Swaps in a minibinder against flavanone 3-dioxygenase

The target is flavanone 3-dioxygenase from Mesangiospermae, with the sequence: MQGEVVQDWREIVTYFSYPIHARDYTRWPDKPEGWRAVVEEYSAKLMELAGNLLSVLSEAMGLDREALTQACIEMDQKLVVNFYPKCPQPDLTLGLKRHTDPGTITLLLQDQVGGLQATKDGGATWITVQPVQNAFVVNLGDHGHYLSNGRFKNVDHQAVVNSNCSRLSIATFQNPAPDAVVYPLAVREGERPVMEEAITFAEMYRRKMSRGLELDRLKKLAKMENKQEGAAGQNA

The starting design is a 70-residue minibinder: MSRRDRDRDRRRRRDRNGRFSEEELEEIAEALKNILELLRNGKLPLILIILDRMIVLKVDGNKIEVIRIK

Nothing here is measured; all structures and effects on binding are a model's predictions.

Trial 1 makes two swaps in the binder, K33E/L39Q. The predicted outcome for binding is a decline. In the starting design, which is the baseline, Lys33 and Leu39 of helix 2 rest against the target's Val38 and Lys45, respectively. The variant cannot be placed reliably on the target, so its contacts are unknown, and this trial alone cannot separate the two swaps.

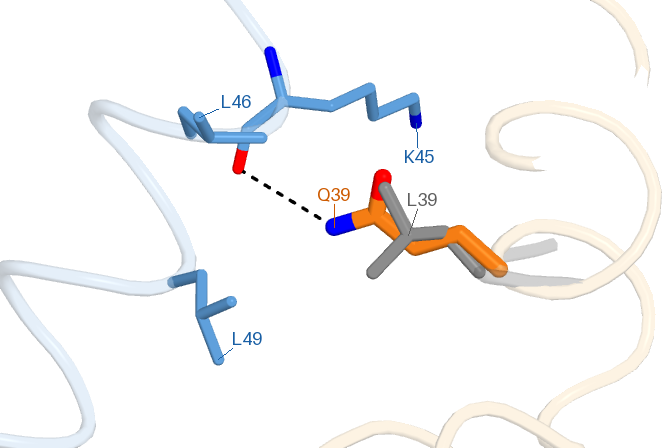
L39Q, with the old side chain in gray, the new one in orange and target residues Lys45, Leu46 and Leu49 in blue. These views use one predicted model apiece and draw its polar contacts as dashes; the text counts only contacts that most of the models share.

Trial 2 is R12E. Predicted outcome: no change in affinity. Neither arginine nor glutamate at this helix 1 position keeps a contact with the target, which probably explains why the charge reversal is tolerated.

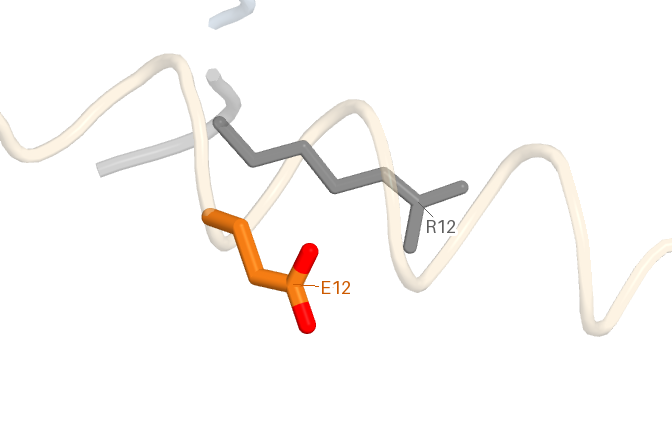
R12E, with the old binder laid onto the new pose and no target residue near enough to draw.

In trial 3, the E24D variant is predicted to bind much like the baseline. This helix 2 residue makes no lasting target contact with either acidic side chain. Elsewhere, binder Ile50 picks up the target's Phe152 without evident benefit.

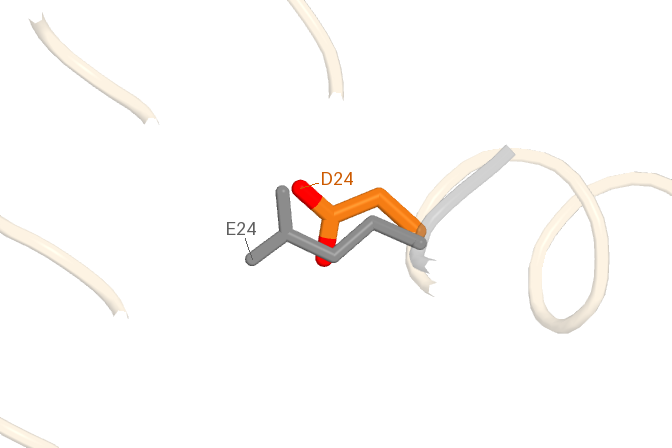
E24D, with no target residue close enough to show.

Trial 4 introduces I49D/N62D, and modelled binding declines. Binder Ile49, in strand 1, sits among the target's Val129, Val137 and Val155 and forms a backbone hydrogen bond with Val138, while binder Asn62 lies in a loop with no steady partner. The variant has no dependable bound structure. A charge placed among the valines is the likelier cause, though the swaps are not separated.

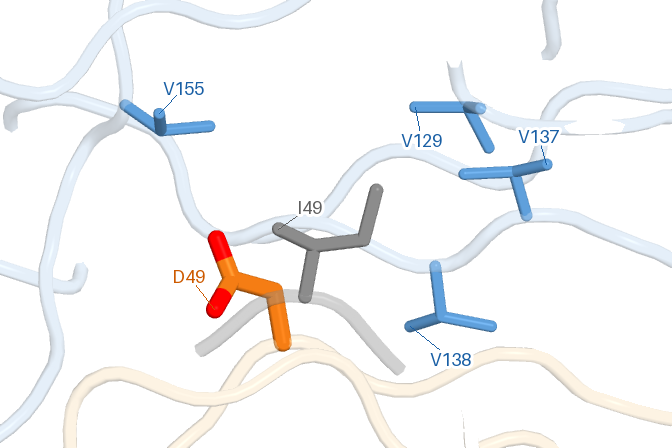
I49D beside target residues Val129, Val137, Val138 and Val155.

Trial 5 is P45K. Predicted outcome: a large gain of affinity. Binder Pro45, in strand 1, lies against the target's Asn134 and Ala135 and bonds to the backbone of Phe136. Lysine keeps the Ala135 and Phe136 interactions and adds a backbone hydrogen bond with Asn134. Proline has no amide hydrogen to donate, so the gain plausibly comes from extended strand pairing. It comes despite some lost contacts, including a salt bridge from binder Arg40 to target Glu41. This variant becomes the baseline.

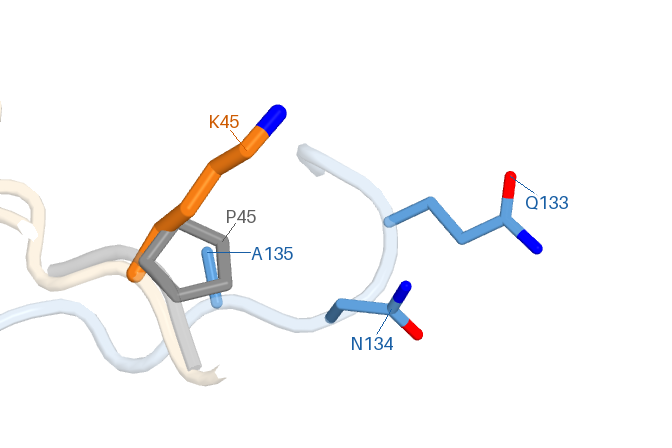
P45K with target residues Gln133, Asn134 and Ala135.

In trial 6, the K45I/I47E variant is about equal to the baseline in computed binding. The binder shifts, but both strand 1 residues keep their backbone bonds: position 45 to the target's Asn134 and Phe136, and position 47 to Phe136 and Val138. Glu47 still touches target Val132, though no longer Ala135. Backbone pairing seems to matter more here than side chain identity. Neither swap is kept.

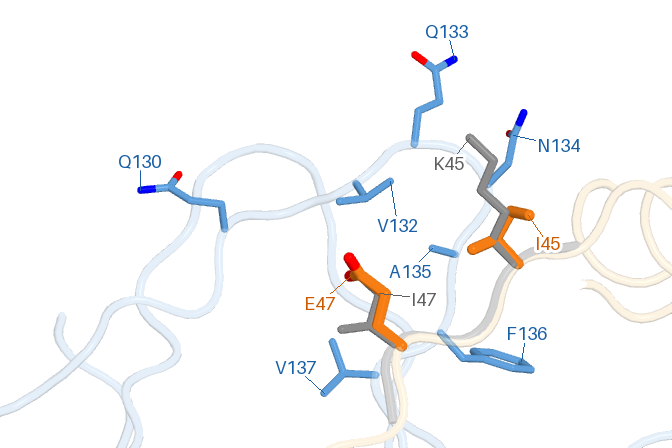
K45I/I47E with target residues Gln130 and Val132 through Val137.

Trial 7 makes the swap L57M, and the predicted outcome is an improvement. In strand 2, leucine and methionine alike only graze the target's Leu53, so the local contacts do not explain the result. The binder settles differently, and its Leu32 reaches target Val39, which may contribute. L57M joins the baseline.

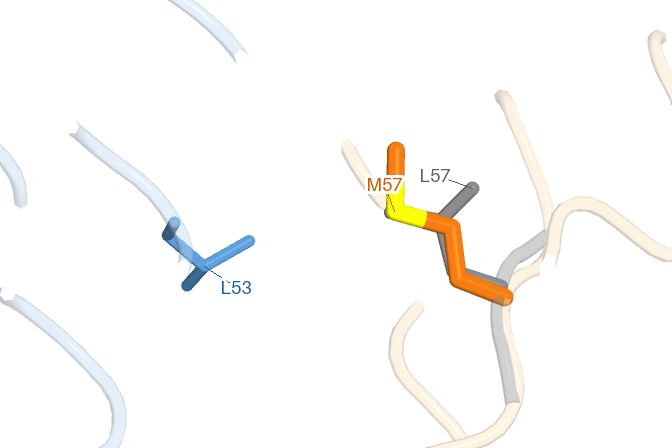
L57M near target residue Leu53.

Trial 8 is K45P. Predicted outcome: a large loss of affinity. Restoring proline removes the backbone hydrogen bond to the target's Asn134, and neighboring binder Leu46 loses its contacts with target Leu49 and Val138. This mirrors trial 5 and supports the inference that the strand needs an amide hydrogen here. Lysine stays.

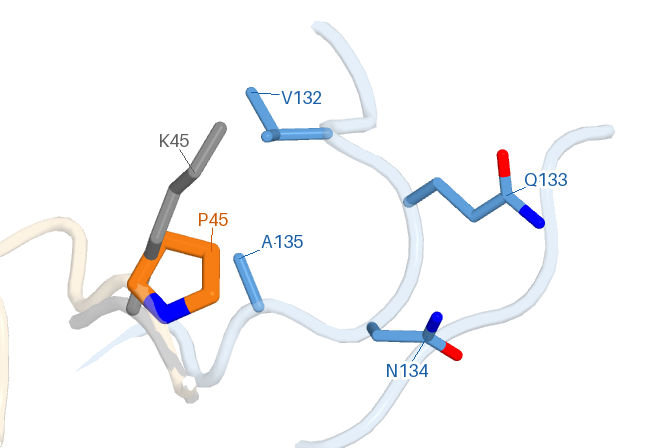
K45P with target residues Val132, Gln133, Asn134 and Ala135.

In trial 9, the E22R/K45R variant is expected to bind about as well as the baseline. Arg22 in helix 2 leans on the target's Pro32 just as glutamate does. Binder Arg45 preserves the strand pairing and adds a hydrogen bond to the backbone of target Gln133, but the pair brings no net benefit and is dropped.

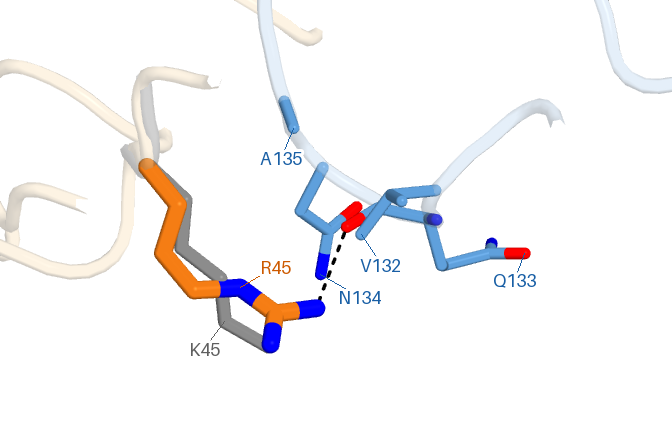
K45R alongside target residues Val132, Gln133, Asn134 and Ala135.

Trial 10 introduces R11E, leaving predicted binding essentially unchanged. Arg11 in helix 1 has no stable partner in this comparison, and glutamate only brushes the target's Lys86. Opposite charges in such loose contact appear to offer little.

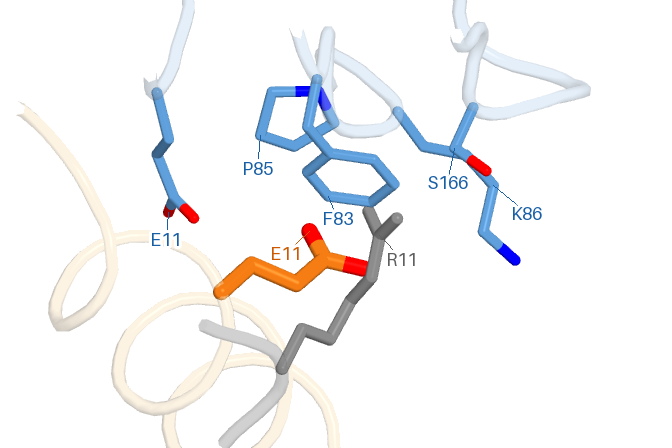
R11E with target residues Glu11, Phe83, Pro85, Lys86 and Ser166.

Trial 11 is I28L. Predicted outcome: loss of affinity. Ile28 in helix 2 fits against the target's Trp35, Val81 and Leu168; leucine keeps the first two and trades Leu168 for Ile170. Binder Leu32 also loses target Val39, and new contacts elsewhere, including a salt bridge from binder Arg19 to target Glu11, do not compensate. Both side chains are hydrophobic and alike in size, so isoleucine's branching probably suits this patch better.

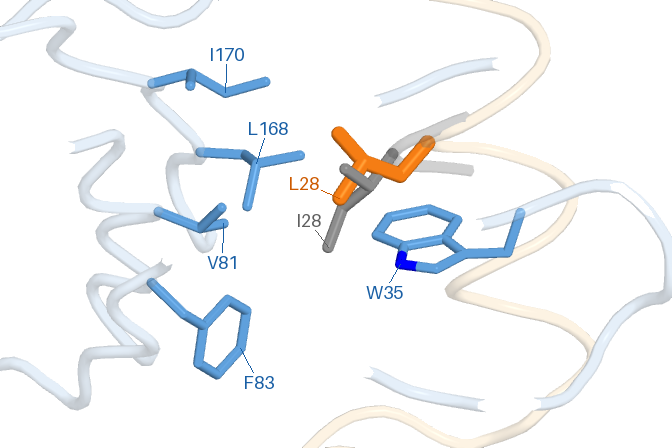
I28L among target residues Trp35, Val81, Phe83, Leu168 and Ile170.

In trial 12, the L51G/N62D variant is predicted to be a stronger binder than the baseline. Both positions lie in loops. Leu51 skims the target's Arg151 and Lys153, whereas Gly51 skims Lys120 and Lys153. Asn62, which in this baseline hydrogen bonds to target Asn52, gives way to an aspartate that hardly reaches it. The binder shifts, perhaps helped by glycine's flexibility, but the contacts give no clear explanation and neither swap can be credited alone. Both enter the baseline.

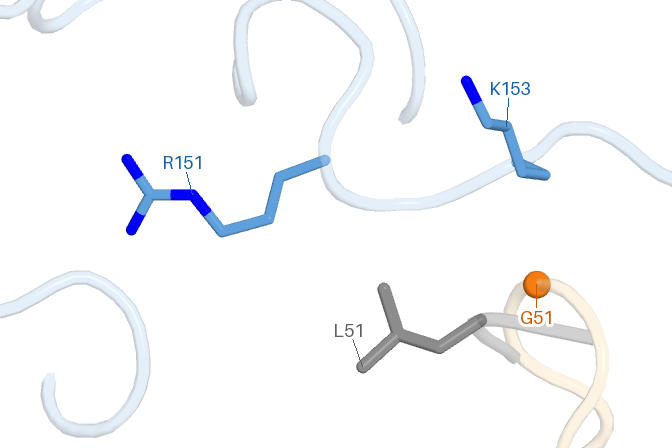
L51G near target residues Arg151 and Lys153.

Trial 13 makes the swap L32K, with no real change in computed binding. Leu32 in helix 2 contacts the target's Val38 and Tyr42, while lysine contacts Tyr42 and Ile170. Its long hydrocarbon stem may stand in for leucine. The baseline keeps Leu32.

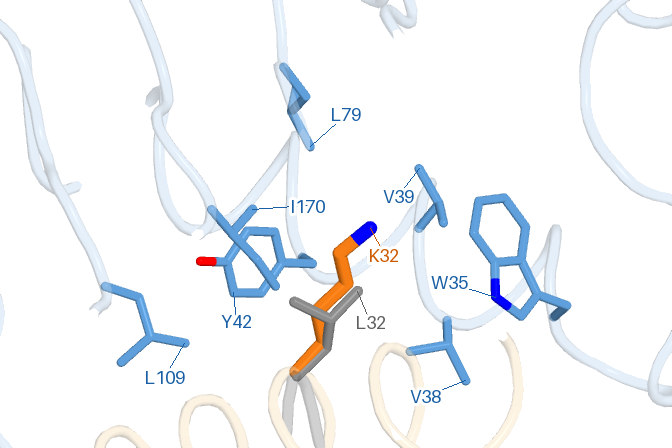
L32K with target residues Trp35, Val38, Val39, Tyr42, Leu79, Leu109 and Ile170.

Trial 14 is K33E alone. Predicted outcome: no change in affinity. Either side chain lies against the target's Val38, and binder Arg40 regains its salt bridge with target Glu41. The swap is not kept, but its neutrality points to L39Q as the likelier problem in trial 1, although the baseline has changed since then.

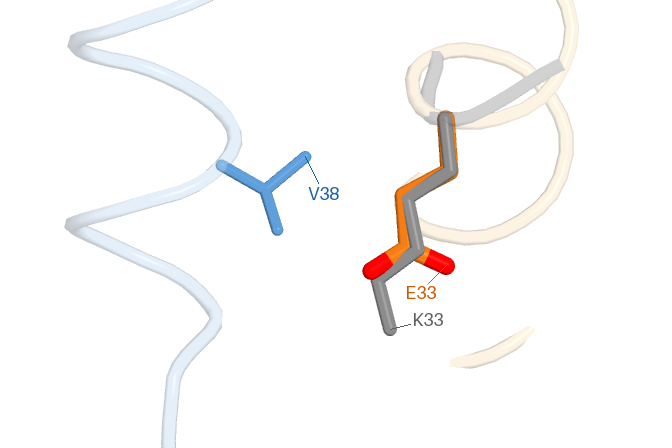
K33E beside target residue Val38.

In trial 15, the L25Y variant is comparable to the baseline in modelled binding. Leu25 in helix 2 nestles against the target's Pro29, Pro32 and Trp35. Tyrosine keeps Pro29 and Trp35 and hydrogen bonds to target Tyr15, but both it and binder Glu22 lose Pro32. The gains and losses may cancel, and leucine stays.

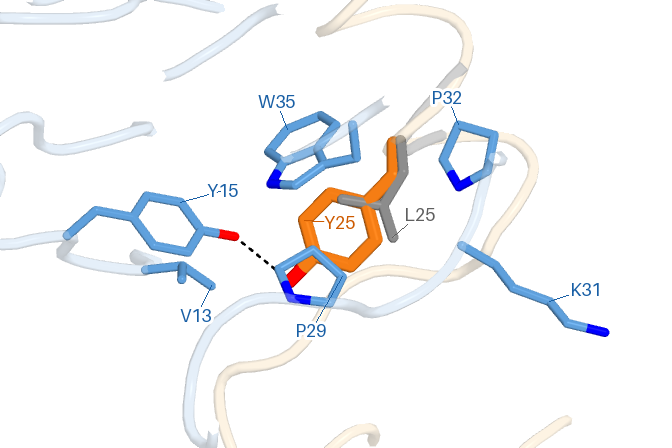
L25Y with target residues Val13, Tyr15, Pro29, Lys31, Pro32 and Trp35.

The best design comes from trial 12 and carries P45K/L51G/L57M/N62D. Its interface is modelled with confidence, and it is predicted to bind far better than the start. Its sequence is: MSRRDRDRDRRRRRDRNGRFSEEELEEIAEALKNILELLRNGKLKLILIIGDRMIVMKVDGDKIEVIRIK

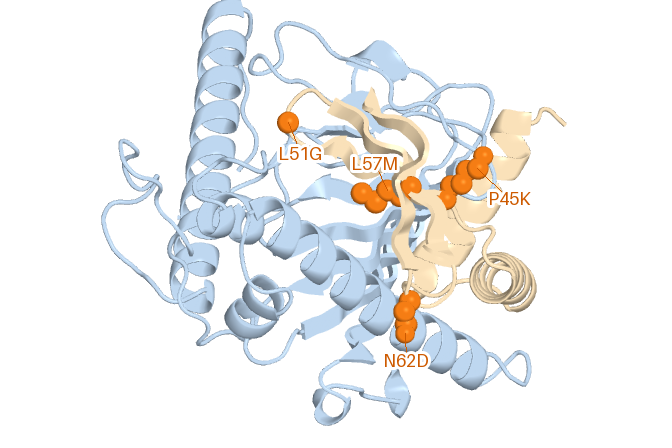
The final complex, with the target in pale blue, the binder in pale orange and side chains that differ from the start as orange spheres.

The predictions favor a binder whose strand 1 pairs, through positions 45, 47 and 49, with the target backbone at Asn134, Phe136 and Val138. Position 45 appears to need an amide hydrogen: lysine serves, as do isoleucine and arginine within double swaps. Hydrophobic side chains accompany the pairing, with binder Leu46 against the target's Leu49 and Leu53, and binder Ile49 among its valines.

Helix 2 supplies the other main surface, laying Leu25, Ile28, Leu32, Ile35 and Leu36 around the target's Trp35 and Tyr42. Isoleucine is preferred to leucine at 28, while 25 tolerates tyrosine and 32 lysine. The predictions also favor binder Met57, and Gly51 together with Asp62, but give little reward for changing peripheral charges. They argue against proline at binder position 45 and, less certainly, against aspartate at 49 and glutamine at 39.